Editing a nanobody against a winged helix-turn-helix domain

The target is a winged helix-turn-helix domain-containing protein from Bacillota. The site is a patch of strands and adjoining loops, offering hydrophobic side chains and exposed backbone. All structures and effects on binding described here are computed estimates, not measurements.

Target sequence: MRTIQDILKIDDHYQLDINRQLLLKNGFSIGLSRIECRILYYLALHLGRPVPSEQIVAYVWGDESYISKQSLYVYINRVRKHLEDDPKHPKHLLTIHGFGYILALHGTAEGS

Starting nanobody: EVQLVESGGGLVQAGGSLRLSCVASGIPISEMLLAWYRQPPGNERDWVATIFKGRTFYADSVKGRFTVSRDNAKNTLYLQMNSLEPEDTATYYCWDFRRNIWGQGTLVTVSS

Here is the predicted structure of the unmutated complex.
Amino acid sequence: MRTIQDILKIDDHYQLDINRQLLLKNGFSIGLSRIECRILYYLALHLGRPVPSEQIVAYVWGDESYISKQSLYVYINRVRKHLEDDPKHPKHLLTIHGFGYILALHGTAEGS
Amino acid sequence: EVQLVESGGGLVQAGGSLRLSCVASGIPISEMLLAWYRQPPGNERDWVATIFKGRTFYADSVKGRFTVSRDNAKNTLYLQMNSLEPEDTATYYCWDFRRNIWGQGTLVTVSS
């Protein structure tokens, strides 16, 4: 992605309006807190790529932040409440234990 | 014991093709969350591709040239690499990011 826009189109069903802090999900607008929006934006820039927790923390709160992995987990769960059909069984925003997180909304179909 | 073993690396001319294999043992590959990474000489490991429940994702530098696939019957993950460039020279690793298990790597050298 060479140019960062105010509206990030993730796929046909999901868009993120950064300035208004809105997740546009299947034609509905969902308000996000500032932190939730920054987390979702960063993961969407790395769609389908495993992202270390430290990288997320550095982006959202700065390189010298002391935000713990447990604190990040709380914010990730808040994002899941907006993003996932069932936040307790996420399909798109997954935890990679001992590493970080991955966002996988709509990608290329798996070859068999 | 869970293991991943890469193979299929070698010397290839620019413009050529190569298929890498990553054979899993210990558990079915269908229970793994898998990615391909590569480490160019003197550099850090870089993400190449992720396969995730019927979805595939690629780094911009390899989109349209590389294809990841999985054969559950053979317990094997594949990386088909076409239109190879000297910049693709690296040791290629498969990674089960659910369990944080890496293979030993297979060297790919692309000559100009």
């Amino acid at each position: 992605m060479r140019t960062i826009q105010d509206i990030l189109k993730i796929d046909d069903h999901y868009q993120l309006d950064i300035n208004r802090q809105l997740l546009l999900k299947n034609g509905f607008s969902i308000g996000l807190s500032r932190i939730e929006c920054r987390i979702l934006y960063y993961l969407a820039l790395h769609l389908g790529r495993p992202v270390p927790s430290e990288q997320i923390v550095a982006y959202v709160w700065g390189d010298e932040s002391y935000i713990s992995k447990q604190s990040l987990y709380v914010y990730i769960n808040r994002v899941r409440k907006h993003l996932e059909d069932d936040p307790k069984h996420p399909k798109h925003l997954l935890t990679i234990h001992g590493f970080g997180y991955i966002l996988a909304l709509h990608g290329t179909a798996e070859g068999s | 014991e869970v293991q991943l073993v890469e193979s299929g690396g070698g010397l290839v001319q620019a413009g050529g093709s190569l298929r890498l294999s990553c054979v899993a043992s210990g558990i079915p590959i269908s229970e793994m969350l898998l990615a391909w990474y590569r480490q160019p000489p003197g550099n850090e490991r870089d993400w190449v591709a992720t396969i995730f429940k019927g979805r595939t994702f690629y780094a911009d530098s390899v989109k349209g040239r590389f294809t990841v696939s999985r054969d559950n019957a053979k317990n094997t993950l594949y990386l088909q690499m076409n239109s190879l460039e000297p910049e693709d020279t690296a040791t290629y690793y498969c990674w089960d990011f659910r369990r944080n298990i890496w293979g030993q790597g297979t060297l790919v050298t692309v000559s100009s």

Numbering is sequential along each chain, not by an antibody scheme. Edits always refer to the binder. Initially, its CDR2 loop lies against the target's Leu47, Gly48, Leu94, Ala104 and Leu105, while CDR3 covers Pro50, Ile96, Phe99 and Ile102.

Trial 1 combines lysine 53 to glycine in CDR2 with arginine 98 to lysine in CDR3, a pair I'd call a predicted winner. Lys53 only grazes the target's Glu110, Gly53 grazes Thr108 and Glu110, and position 98 makes no lasting contact either way. These contacts do not explain the gain, and neither edit can be credited alone. Both are kept.

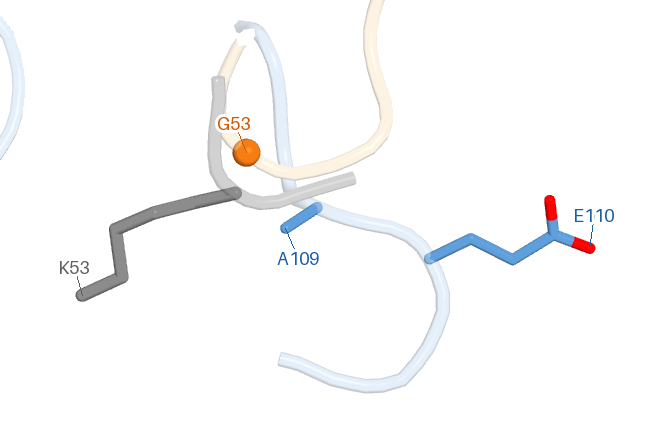
Lysine 53 to glycine near the target's Ala109 and Glu110, with the old side chain gray, the new residue orange and target residues blue. Only one of the repeated predictions is pictured each time, with dashes for its possible hydrogen bonds; the discussion ignores those that don't recur across predictions.

In trial 2, adding leucine 33 to asparagine should make binding much weaker. The model finds no reliable pose, although this CDR1 leucine has no lasting target contact. It may support the binder's own loops in a way a polar amide cannot.

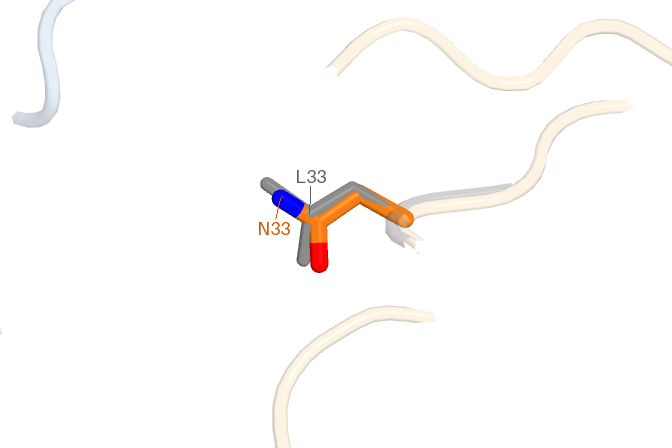
Leucine 33 to asparagine, laid onto the earlier pose, with no target residue close enough to draw.

When trial 3 introduces threonine 50 to tyrosine in CDR2, the predicted complex is far weaker. Thr50 hydrogen bonds to the backbone of the target's Gly48. A large ring probably cannot fit so close to the main chain, and no convincing pose emerges.

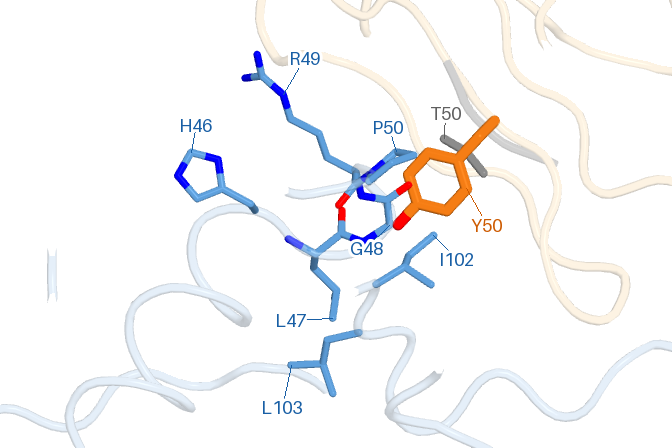
Threonine 50 to tyrosine, laid onto the earlier pose near the target's Gly48, Arg49 and Pro50.

Under trial 4's edit, phenylalanine 52 to tryptophan in CDR2, predicted affinity goes up. Phe52 rests on the target's Leu94 and Ala104. The larger indole keeps both and reaches Ile102, plausibly burying more hydrophobic surface. Trp52 joins the running best.

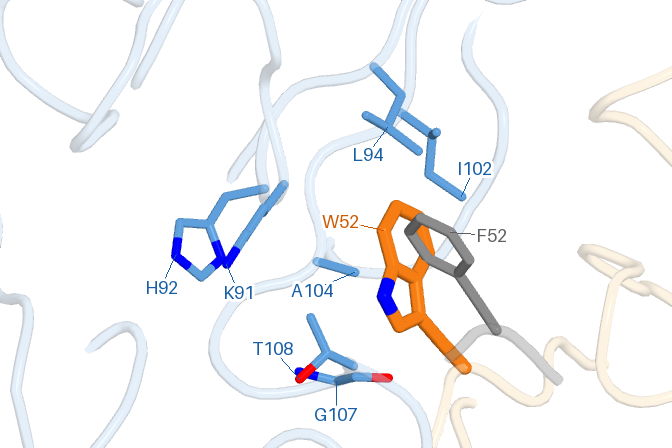
Phenylalanine 52 to tryptophan beside the target's Leu94, Ile102 and Ala104.

Trial 5 pairs arginine 55 to serine with phenylalanine 57 to leucine, both in CDR2: modelled binding deteriorates sharply. Arg55 hydrogen bonds to the backbone of the target's Leu105 and lies against Gly107, while Phe57 covers Leu47, Gly48 and Ala104. The smaller replacements yield no dependable pose, and either could be responsible.

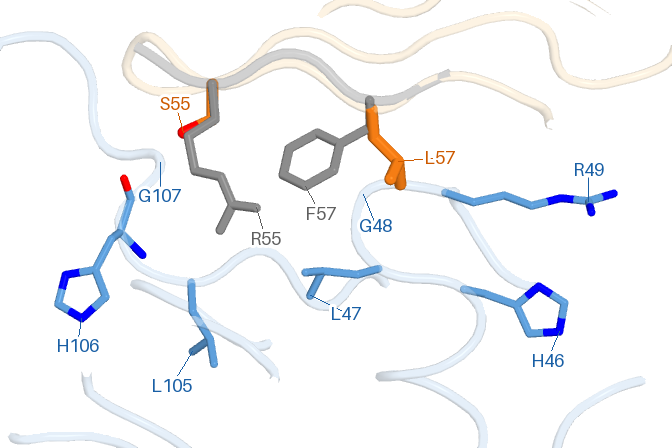
Arginine 55 to serine and phenylalanine 57 to leucine, laid onto the earlier pose near the target's Leu47, Gly48 and Leu105.

With phenylalanine 97 to leucine installed in CDR3, trial 6 is expected to give a much inferior binder. Phe97 sits on the target's Ile96 and Ile102, and the leucine variant cannot be placed with confidence. Hydrophobicity alone seems insufficient without the ring's breadth.

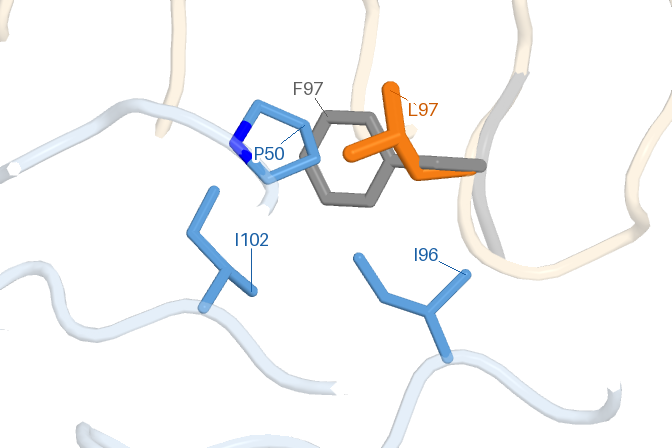
Phenylalanine 97 to leucine, laid onto the earlier pose near the target's Pro50, Ile96 and Ile102.

Trial 7 repeats leucine 33 to asparagine, now alongside Trp52, and I'd call it a heavy loser for predicted binding. Here Leu33 just brushes the target's Leu94, too little to explain why the pose again becomes uncertain.

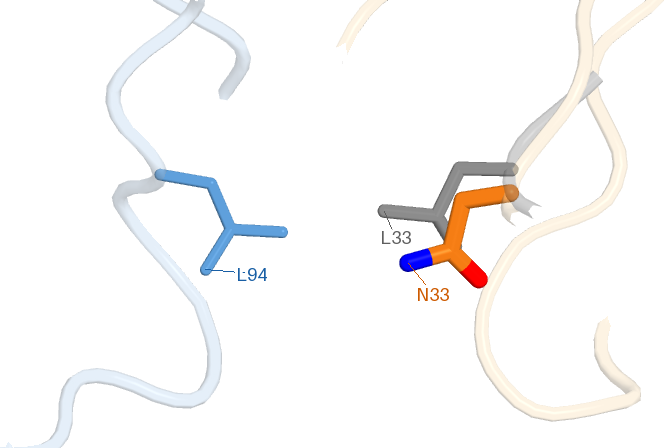
Leucine 33 to asparagine beside the target's Leu94.

In trial 8, adding phenylalanine 57 to glutamine should make binding far weaker. No reliable pose remains. A flexible, polar side chain is presumably a poor substitute for a flat ring over the target's Leu47, Gly48 and Ala104.

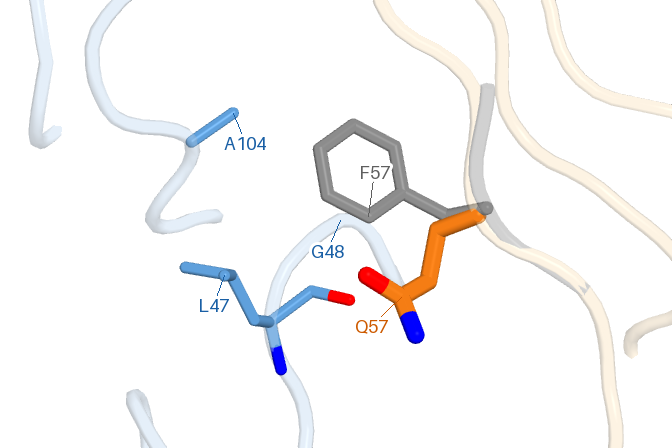
Phenylalanine 57 to glutamine, laid onto the earlier pose near the target's Leu47, Gly48 and Ala104.

When trial 9 introduces arginine 55 to tyrosine, the modelled complex is much weaker, with no settled pose. Arginine's long, flexible chain carries hydrogen bond donors to the backbone of the target's Leu105. A rigid, uncharged ring probably cannot reproduce that geometry.

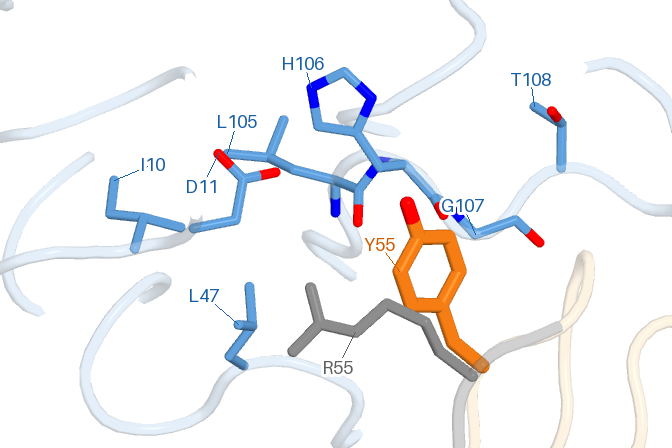
Arginine 55 to tyrosine, laid onto the earlier pose near the target's Asp11, Leu105 and Gly107.

Under trial 10's edits, leucine 33 to methionine and phenylalanine 57 to threonine, predicted affinity goes down. The binder docks differently: position 33 trades its light touch on the target's Leu94 for packing on Phe99, and position 57 leaves Leu47, Gly48 and Ala104 for Gly98. Losing the ring may release the original pose, but the two edits cannot be separated.

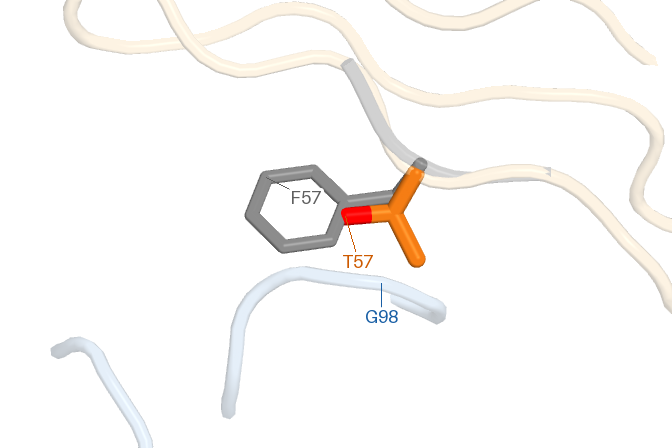
Phenylalanine 57 to threonine near the target's Gly98, with the old binder laid onto the new pose.

Trial 11 tries tryptophan 52 to glycine: computed binding deteriorates. Packing on the target's Leu94, Ile102 and Ala104 disappears, the pose shifts, and the binder's Arg55 loses its hydrogen bond to Leu105. The ring apparently helps hold the rest of CDR2 in place.

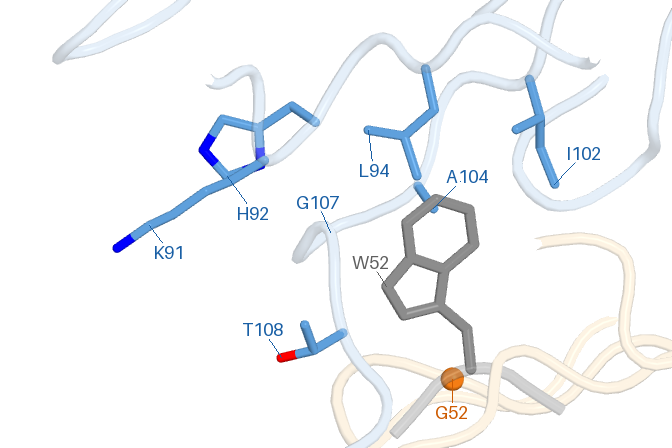
Tryptophan 52 to glycine beside the target's Leu94, Ile102 and Ala104.

With threonine 50 to serine installed, trial 12 is predicted to give a far inferior binder. Serine retains a hydroxyl that could reach the target's Gly48 backbone, yet no trustworthy pose results. Threonine's methyl group may orient that hydroxyl or fill a small gap. Together with the tyrosine result, this suggests a narrow tolerance for size.

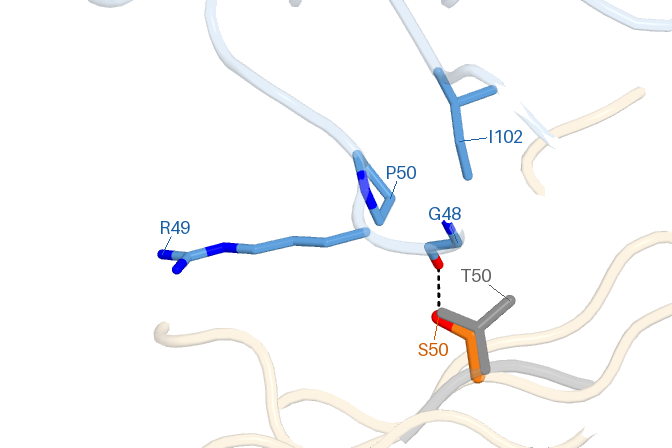
Threonine 50 to serine beside the target's Gly48, Arg49, Pro50 and Ile102.

Trial 13 changes glycine 54 to aspartate in CDR2, which I'd call a predicted winner. Gly54 has no lasting contact in the running best, whereas the carboxylate hydrogen bonds to the target's His106, a likely source of the gain. Asp54 is carried forward.

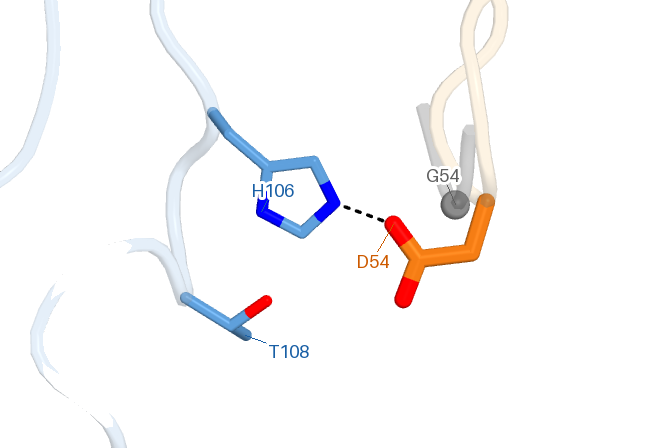
Glycine 54 to aspartate beside the target's His106 and Thr108.

In trial 14, adding tryptophan 52 to aspartate and aspartate 54 to tyrosine should make binding much weaker. The pair removes both the ring on the target's Leu94, Ile102 and Ala104 and the carboxylate at His106, leaving no credible pose. A charge on that hydrophobic patch is probably costly, though Tyr54 may share the blame.

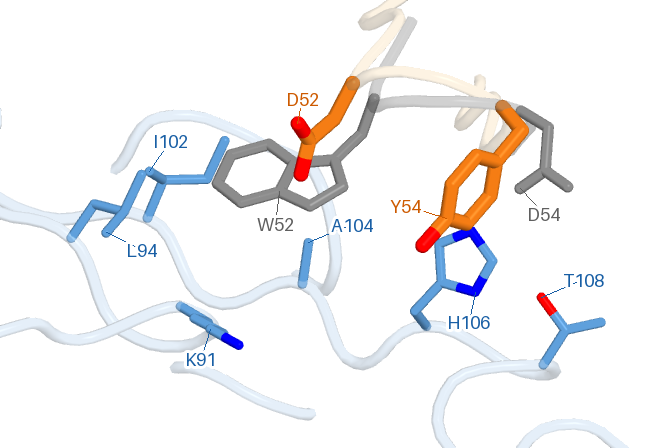
Tryptophan 52 to aspartate and aspartate 54 to tyrosine, laid onto the earlier pose near the target's Leu94, Ala104 and His106.

When trial 15 introduces tryptophan 52 to tyrosine and aspartate 54 to glycine, the predicted complex is tighter. Tyr52 gives up the target's Ile102 but keeps Leu94 and Ala104, adds packing on Lys91 and His106, and hydrogen bonds to the Lys91 backbone. Position 54 loses its bond to His106. Elsewhere, the binder's Gly53 forms a backbone hydrogen bond with Gly107, its framework Trp47 gains contact with Gly48, and its Arg55 stops packing on His106 and forms a salt bridge with Asp11.

This variant differs from trial 4's design only at position 52, so tyrosine appears preferable to tryptophan, perhaps because it combines a ring with a well-placed hydroxyl. Both edits enter the running best.

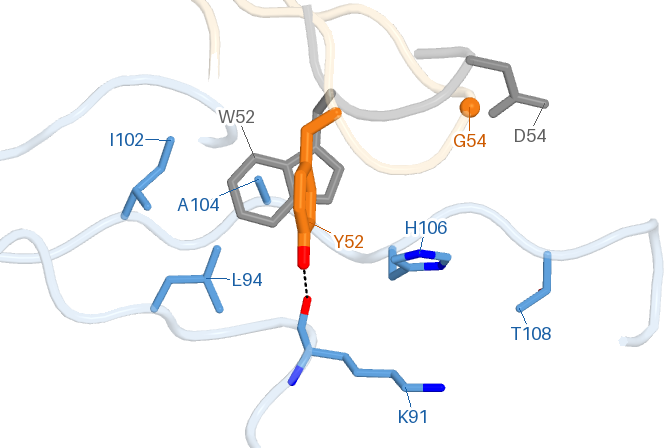
Tryptophan 52 to tyrosine and aspartate 54 to glycine beside the target's Lys91, Leu94, Ala104 and His106.

Under trial 16's edits, tyrosine 52 to leucine and glycine 53 to serine, predicted affinity goes down. Leu52 merely skims the target's Leu94, Ile102 and Ala104, and the hydrogen bonds to Lys91 and Gly107 vanish. As the pose shifts, the binder's Phe97 replaces its Trp47 against Pro50, and the salt bridge to Asp11 breaks. Either the missing ring or a less pliable loop could be the cause.

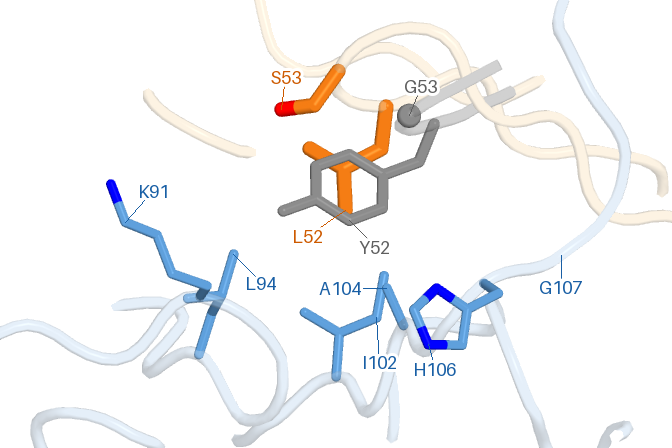
Tyrosine 52 to leucine and glycine 53 to serine near the target's Lys91, Leu94 and Gly107.

The best design overall is that of trial 15, with a confidently modelled interface and far better predicted binding than the start. Its net edits are phenylalanine 52 to tyrosine, lysine 53 to glycine and arginine 98 to lysine.

Final nanobody: EVQLVESGGGLVQAGGSLRLSCVASGIPISEMLLAWYRQPPGNERDWVATIYGGRTFYADSVKGRFTVSRDNAKNTLYLQMNSLEPEDTATYYCWDFKRNIWGQGTLVTVSS

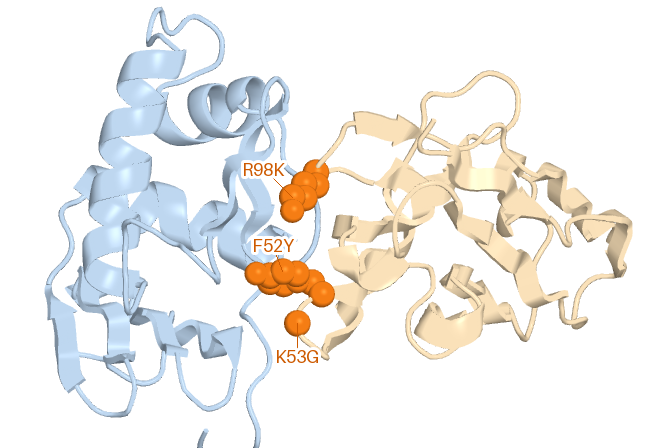
The final complex, with the target pale blue, the binder pale orange and side chains that differ from the start as orange spheres.

For this target, the predictions favor aromatic rings on its hydrophobic patches: the binder's Tyr52 on Leu94 and Ala104, Phe57 on Leu47 and Gly48, and Phe97 on Ile96 and Ile102. The binder's Trp47 and Trp95, never edited, both cover Pro50. Polar contacts go mostly to the target's backbone, from the binder's Thr50 to Gly48, Tyr52 to Lys91, Gly53 to Gly107 and Arg55 to Leu105, with that arginine also pairing with Asp11. Aspartate at binder position 54 helps alongside Trp52 but is untested with Tyr52. The predictions argue against replacing the rings with smaller, non-aromatic side chains, resizing Thr50, giving up Arg55, or putting asparagine at position 33, even though the leucine there hardly meets the target.